# Designing a helical minibinder against a Terriglobia globin

A binder at this site has to cover a strip of nonpolar helical surface while accommodating the charged and hydrogen-bonding groups around it. The target was a globin domain-containing protein from Terriglobia, and the starting design was an 81-residue minibinder that faced it with its first and third helices.

Target sequence: MNSTTTLTLSERQKRLVRESFESIGEYSDSVVLLFYGRLFELAPQVRGLFKIEIREQAVKLLDMLKTVVDALDRFEELRPQLAELGRKHAGYNVQPAYYQVLVTALMWAFGQALGLEFTRETRTAWEALLGAISSVMLEGAATLAG

Starting binder: MSIYIQLLKLTLKFFKKELKKASKDIKKEIKKWIKYYKKKLKKAKKEDLSEEEDRKLMKDLIKTFRKNLYQLRKMERREKR

This is the structural model for those sequences.
């Protein structure tokens, strides 16, 4: 049912995402630390999926987020790239349920790193964005038989 | 490579960057935190941590890091006034 999820953010939500991501960039090392700490607390079983160093994984995550944030007005142009990323993660046995755990951990990390700046409205915008990203990635995983 | 050790290295990287841009009073506090994390890292490198020990130490690290981050932000806000 979520294979056709479309990103719908208001102009205000896009601004909140862009501004908070700029702040996240200033605290990127702390966000990474908090994210992985929370992720492994919530889902210890995913520790085995991280074959490379956490710093290397974090760079890839932050680079993907930057790409998406820079293209909020043209999210559909990123759909093929995100679907391919989802296919690669499925090849590493990343389960669909782990996307929700990842979003939960990331939202917690943003809140801890940004404090009062990470308002409920900002979190809602990020959850919509991350939901769309994970939906597209799962669509890519579903086409792995090709 | 222990995930705890990797997170300790990230913690040190973060505070070393903050140290370079901090005021004299904030630098003093960050130096104390760096000394603490360096000591933890040295101890952890000497031990073969089980996954359970790694997880417990990681949980403690995150709690300490959150506390220090909160203190850092509080000091920074005070200086902006």
């Amino acid at each position: 049912m979520n294979s056709t999820t479309t990103l719908t953010l208001s102009e205000r939500q896009k601004r909140l995402v862009r501004e908070s991501f700029e702040s996240i960039g200033e605290y990127s090392d702390s966000v990474v630390l908090l994210f992985y700490g929370r992720l492994f607390e919530l889902a210890p079983q995913v520790r085995g999926l991280f074959k490379i160093e956490i710093r290397e994984q974090a760079v890839k995550l932050l680079d993907m987020l930057k790409t998406v944030v820079d293209a909020l007005d043209r999210f559909e142009e990123l759909r093929p790239q995100l679907a391919e990323l989802g296919r690669k993660h499925a090849g590493y046995n990343v389960q669909p349920a782990y996307y929700q755990v990842l979003v939960t951990a990331l939202m917690w990390a943003f809140g801890q790193a940004l404090g009062l700046e990470f308002t409920r409205e900002t979190r809602t915008a990020w959850e919509a964005l991350l939901g769309a990203i994970s939906s597209v990635m799962l669509e890519g995983a579903a086409t792995l038989a090709g | 490579m222990s995930i705890y050790i990797q997170l300790l290295k990230l913690t040190l990287k973060f505070f070393k960057k903050e140290l370079k841009k901090a005021s004299k009073d904030i630098k003093k506090e960050i130096k104390k935190w760096i000394k603490y994390y360096k000591k933890k890292l040295k101890k952890a490198k000497k031990e073969d941590l089980s996954e359970e020990e790694d997880r417990k130490l990681m949980k403690d690290l995150i709690k300490t890091f959150r506390k220090n981050l909160y203190q850092l932000r509080k000091m920074e806000r005070r200086e902006k006034r």

All structures and binding effects described here came from computation, not from measurement. Each trial made replacements in the reference, meaning the best design so far, and was compared with it. Replacements always refer to the binder, and because they came in groups, none can be assigned an outcome alone.

## E51L/R66D

The calculation strongly disfavored E51L/R66D. Binder Arg66 had lain against target Leu34 and Trp108 and hydrogen-bonded to Gln112, whereas binder Glu51 only grazed target Arg47. The variant could not be docked with confidence, plausibly because a short aspartate lacks arginine's reach and its hydrogen-bond donors.

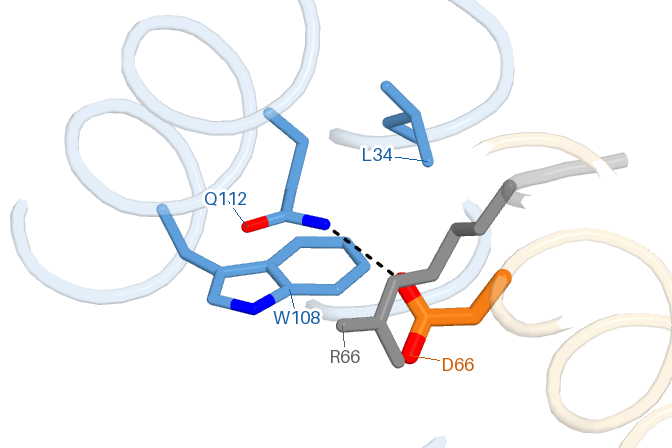
R66D is shown near target Leu34, Trp108 and Gln112, with the old side chain gray, the new one orange and target residues blue. Dashes in these pictures mark polar contacts in a single prediction; the discussion ignores those that don't recur across predictions.

## K9E/F65M

K9E/F65M was inferior by the score. Binder position 9 made no lasting contact either way. Binder Phe65 had covered target Ser30, Leu33 and Leu34, but methionine reached only Leu33, suggesting that a flat ring suits this patch. Binder Lys13 also lost its salt bridge to target Asp29.

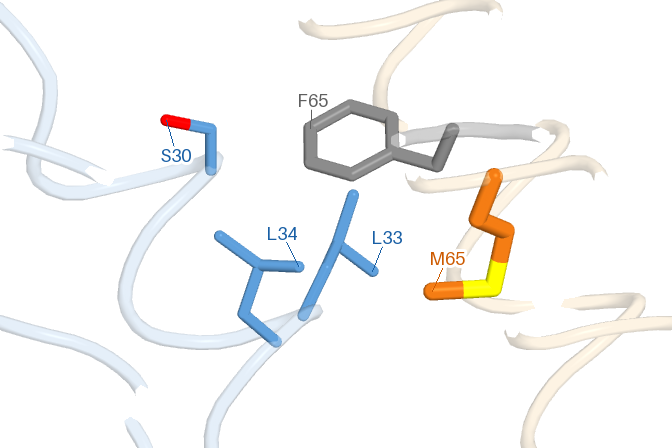
F65M is shown beside target Ser30, Leu33 and Leu34.

## L7M/L69F

The calculation favored L7M/L69F, which became the reference. In the binder's first helix, Met7 kept leucine's contact with target Leu33 and added Tyr36. In the third, Phe69 rested on target Tyr27, Ser30 and Ala113, where leucine had scarcely met the surface. The wider coverage may have outweighed contacts lost at binder Lys13 and Met58.

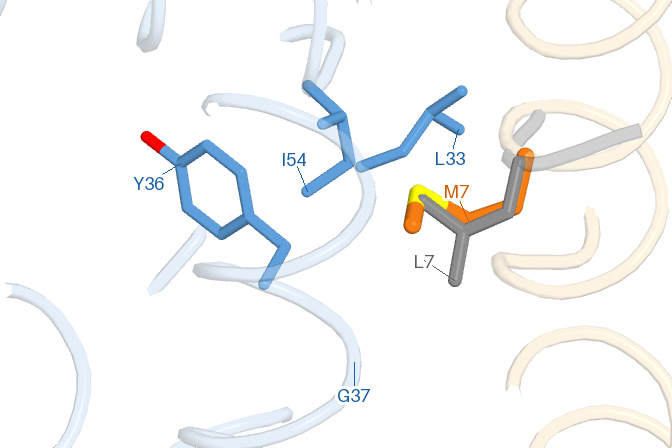
L7M is shown among target Leu33, Tyr36, Gly37 and Ile54.

## D54T/M58I/R73K

By the score, D54T/M58I/R73K was inferior to the new reference. Neutral threonine touched target Arg47 but could not reproduce the salt bridge of binder Asp54. Binder Lys73 stayed on target Tyr27 without arginine's hydrogen bond to the Ala113 backbone, and binder position 58 remained marginal.

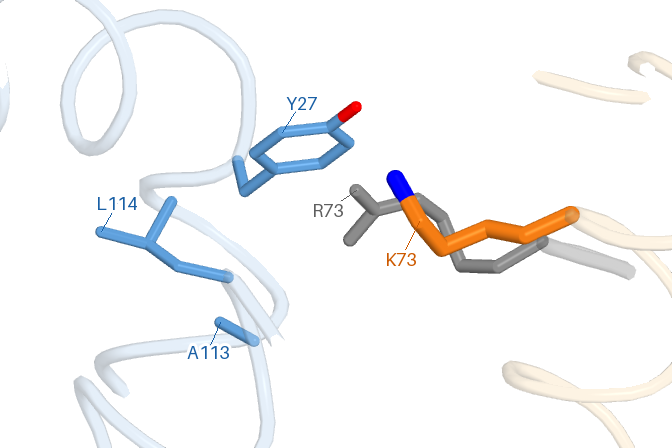
R73K is shown near target Tyr27, Ala113 and Leu114.

## M58I/F69L/R73K

The calculation was essentially indifferent to M58I/F69L/R73K, and the reference was kept. Binder Ile58, Leu69 and Lys73 all merely brushed the target, so the contacts did not explain this tolerance. Since two replacements were shared with the preceding trial, D54T became the likelier cause of that earlier decline.

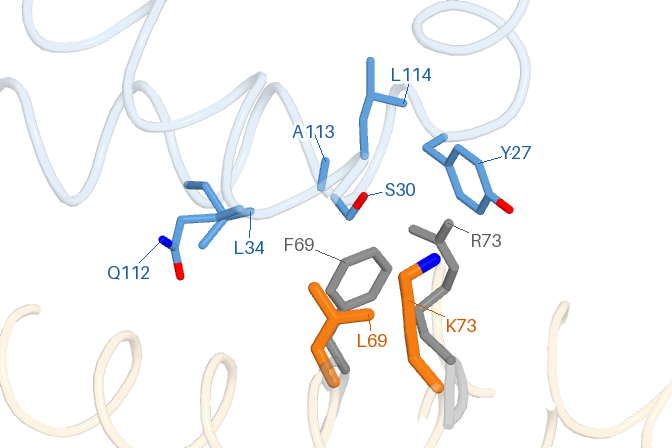
R73K and F69L are shown with target Tyr27, Ser30, Leu34, Gln112, Ala113 and Leu114.

## D54E/F69Y/R73E

D54E/F69Y/R73E proved far inferior by the score. Despite keeping the charge, binder Glu54 formed no salt bridge with target Arg47. Binder Tyr69 gained a hydrogen bond to the target's Ala113 backbone but left Tyr27. Binder Glu73 lost arginine's bond to that backbone, as expected of a carboxylate, which cannot donate to a carbonyl.

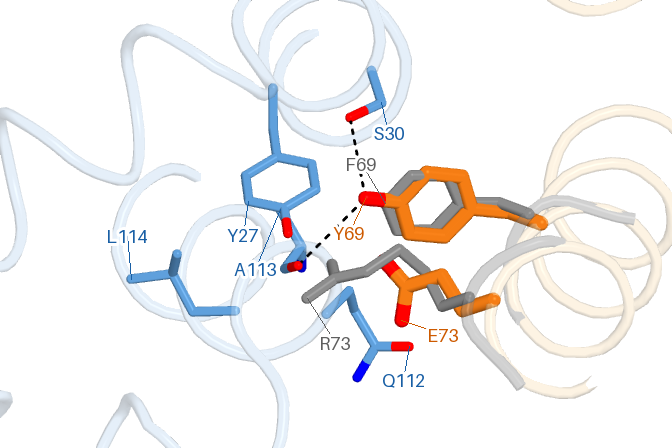
F69Y and R73E are shown near target Tyr27, Ser30, Gln112, Ala113 and Leu114.

## Q6F/L10E/M58E

Q6F/L10E/M58E was heavily disfavored by the calculation. Binder Phe6 lay against target Ile54 and Arg55 but gave up glutamine's hydrogen bond to the Ile54 backbone. Binder Glu10 put a charge against target Leu33 and close to the like-charged Asp29. These probable costs were evidently not repaid by a new salt bridge from binder Glu58 to target Arg47.

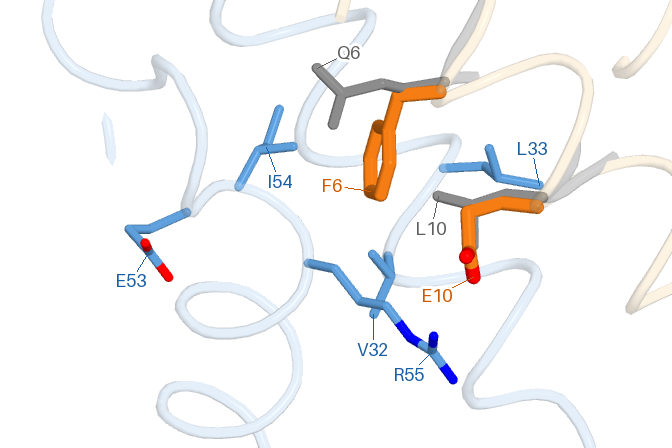
L10E and Q6F are shown with target Val32, Leu33, Glu53, Ile54 and Arg55.

## K16E/R55Q/F65H

K16E/R55Q/F65H was superior by the score and was carried forward. Binder His65 preserved the ring contacts with target Ser30, Leu33 and Leu34 while adding a hydrogen bond to Ser30. R55Q removed a positive charge beside target Arg47, which may have eased repulsion, and binder Glu51 now paired with that arginine. Binder position 16 stayed out of the interface.

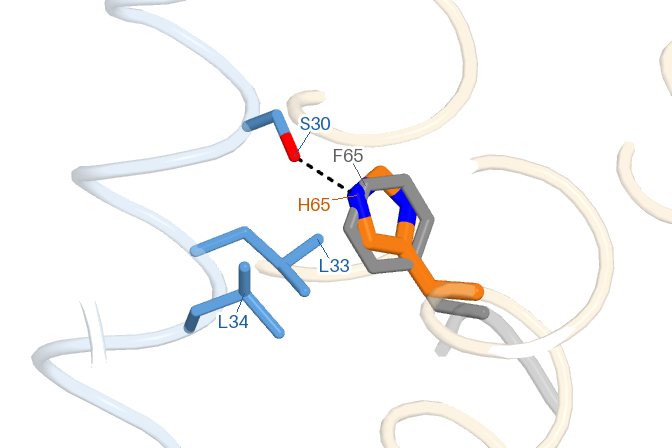
F65H is shown against target Ser30, Leu33 and Leu34.

## K13Q/R73K

The calculation favored K13Q/R73K, making it the next reference. Binder Gln13 traded a salt bridge with target Asp29 for hydrogen bonds to both Asp29 and Arg55, as an amide that donates and accepts can do. Binder Lys17 resumed its pairing with Asp29. Binder Lys73 lost arginine's hydrogen bond to target Tyr27 but bonded to the backbone of both Gln112 and Ala113. Given its earlier appearances, any benefit from R73K probably depended on context.

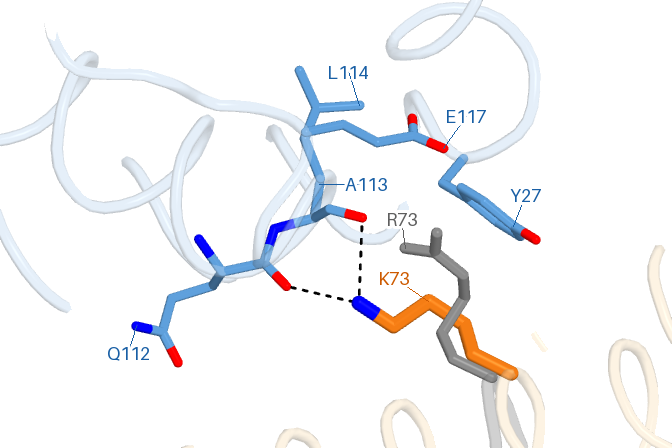
R73K is shown near target Tyr27, Gln112, Ala113, Leu114 and Glu117.

## F14Y/H65Y

With F14Y/H65Y, the design was inferior by the score. Binder Tyr14 lost phenylalanine's contact with target Tyr27. Binder Tyr65 made the same contacts as histidine, but its bulk may have disturbed the third helix, where Phe69 left target Leu34 and Lys73 lost its bond to target Gln112.

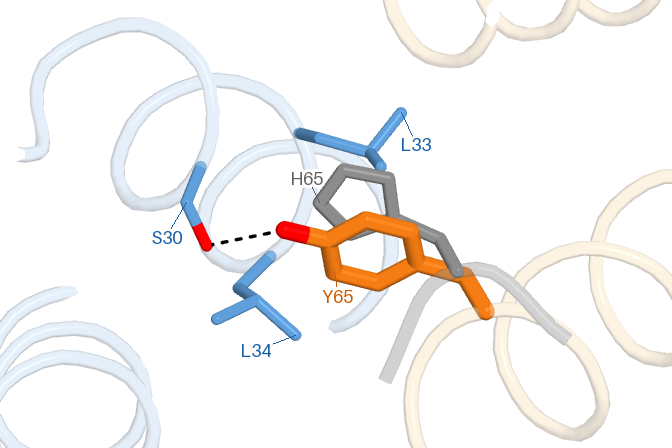
H65Y is shown beside target Ser30, Leu33 and Leu34.

## F14M/E18A/R66E

The calculation disfavored F14M/E18A/R66E by a wide margin. Binder Met14 also failed to reach target Tyr27, while E18A removed only a glancing contact with target Glu26. Binder Glu66 still touched target Trp108 and Gln112, but lost the Leu34 contact and the hydrogen bond, again suggesting that an acid substitutes poorly for arginine here.

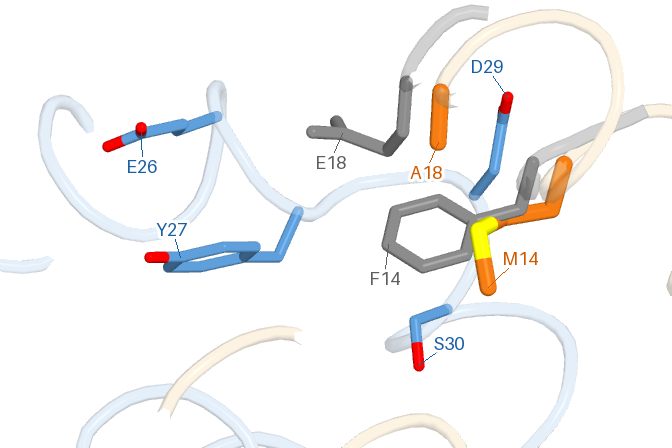
F14M and E18A are shown near target Glu26, Tyr27, Asp29 and Ser30.

## D54E/F69M

D54E/F69M was inferior by the score. This time binder Glu54 kept the salt bridge to target Arg47. The more visible loss was at binder Met69, which held target Tyr27 and Ser30 but released Leu34 and Ala113, perhaps because a thin chain covers less than a ring.

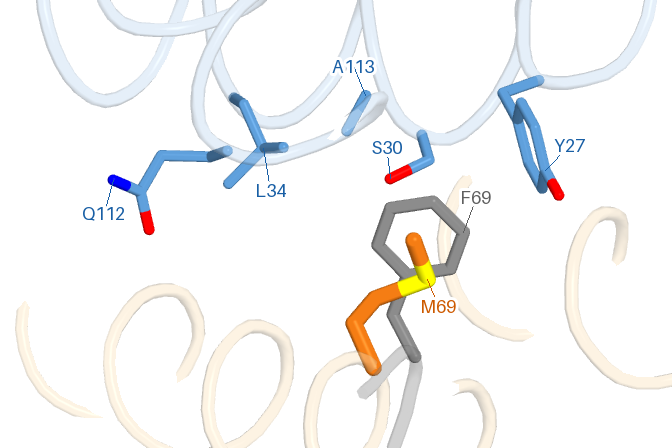
F69M is shown among target Tyr27, Ser30, Leu34, Gln112 and Ala113.

## K17F/H65N

K17F/H65N was sharply disfavored by the calculation, which found no reliable arrangement of the complex. Phenylalanine could not have kept binder Lys17's salt bridge to target Asp29. Asparagine can hydrogen-bond, but presumably offered too little surface to replace binder His65 over target Leu33 and Leu34.

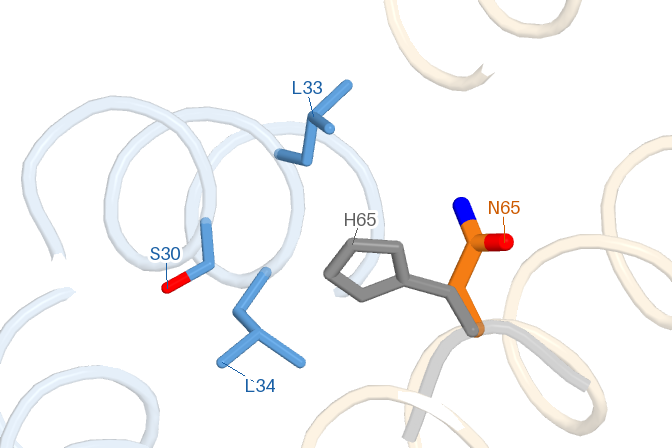
H65N is shown near target Ser30, Leu33 and Leu34.

## M7F/E18D/Q55I

The score placed M7F/E18D/Q55I as inferior. Binder Phe7 contacted target Tyr36, Gly37, Phe40 and Ile54 but left Leu33, and binder Ile3 lost target Arg47, so the ring may have shifted the first helix. Binder Ile55 set a nonpolar group against Arg47, and binder Asp18 made no lasting contact.

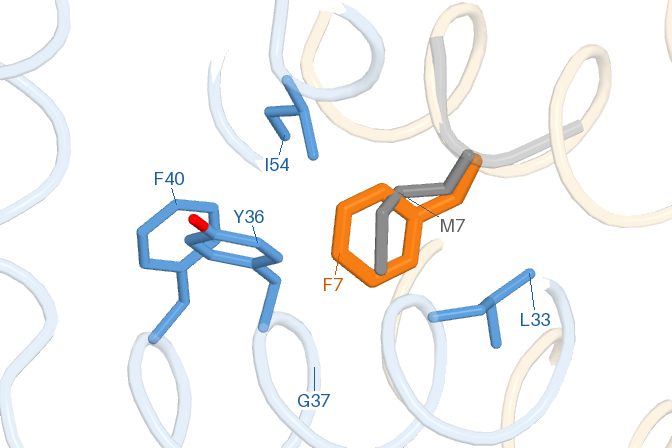
M7F is shown among target Leu33, Tyr36, Gly37, Phe40 and Ile54.

## L8I/M58I

L8I/M58I left the score essentially unchanged and was not adopted. Binder position 8 lay outside the interface. Binder Ile58 gave up methionine's contact with target Phe40, but binder Met7 picked it up, possibly compensating.

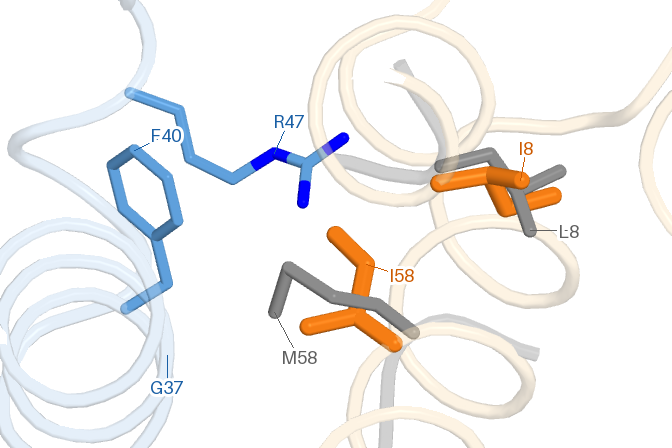
M58I and L8I are shown with target Gly37, Phe40 and Arg47.

## I62V/E76I

The calculation favored I62V/E76I, and both replacements were retained. Binder Val62 stayed on target Gly37 but left Leu33, and E76I removed a hydrogen bond to target Tyr27. These losses did not explain the gain. The smaller valine may have let the third helix settle, since binder Gln55, Met58 and Lys59 gained contacts with target Arg47, Gly37 and Glu41, respectively.

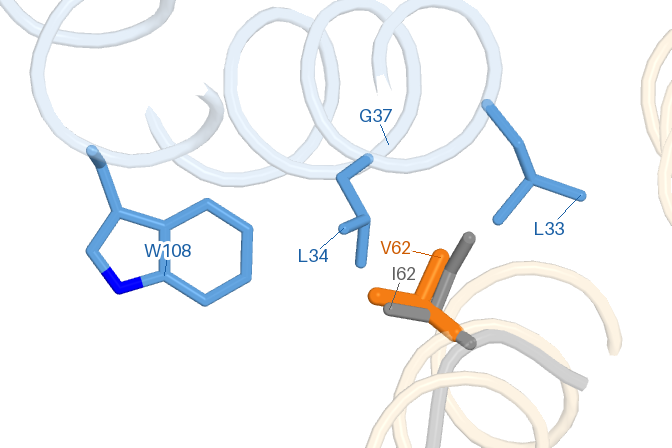
I62V is shown near target Leu33, Leu34, Gly37 and Trp108.

## The resulting design and the target's preferences

The best design combined L7M/K13Q/K16E/R55Q/I62V/F65H/L69F/R73K/E76I. It was far superior to the start by the score, and its interface was predicted with confidence.

Final binder: MSIYIQMLKLTLQFFEKELKKASKDIKKEIKKWIKYYKKKLKKAKKEDLSEEEDQKLMKDLVKTHRKNFYQLKKMIRREKR

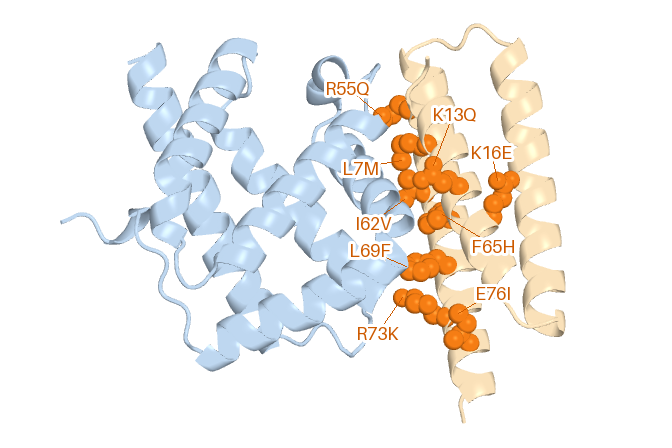
The whole final complex is shown with the target pale blue, the binder pale orange and side chains that differ from the start as orange spheres.

The predictions favored nonpolar side chains at binder positions 3, 7, 10, 58 and 62 over target Leu33, Gly37 and Phe40, with flexible Met7 and compact Val62. Beside target Tyr27, Ser30 and Leu34, they favored binder rings: Phe14, His65 and Phe69, although leucine was once tolerated at 69.

Around this core, the favored polar pairs were binder Gln6 with the target Ile54 backbone, Gln13 and Lys17 with target Asp29, and Asp54 and Gln55 with target Arg47. Long, basic donors suited the far end, with binder Arg66 reaching target Gln112 and Lys73 the Gln112 and Ala113 backbone.

The predictions argued against acids at binder positions 10, 66 and 73, tyrosine or methionine at 14, 65 and 69, phenylalanine at 7, and replacing Asp54, Lys17 or Gln6. Each of these cautions rests on replacements made in combination.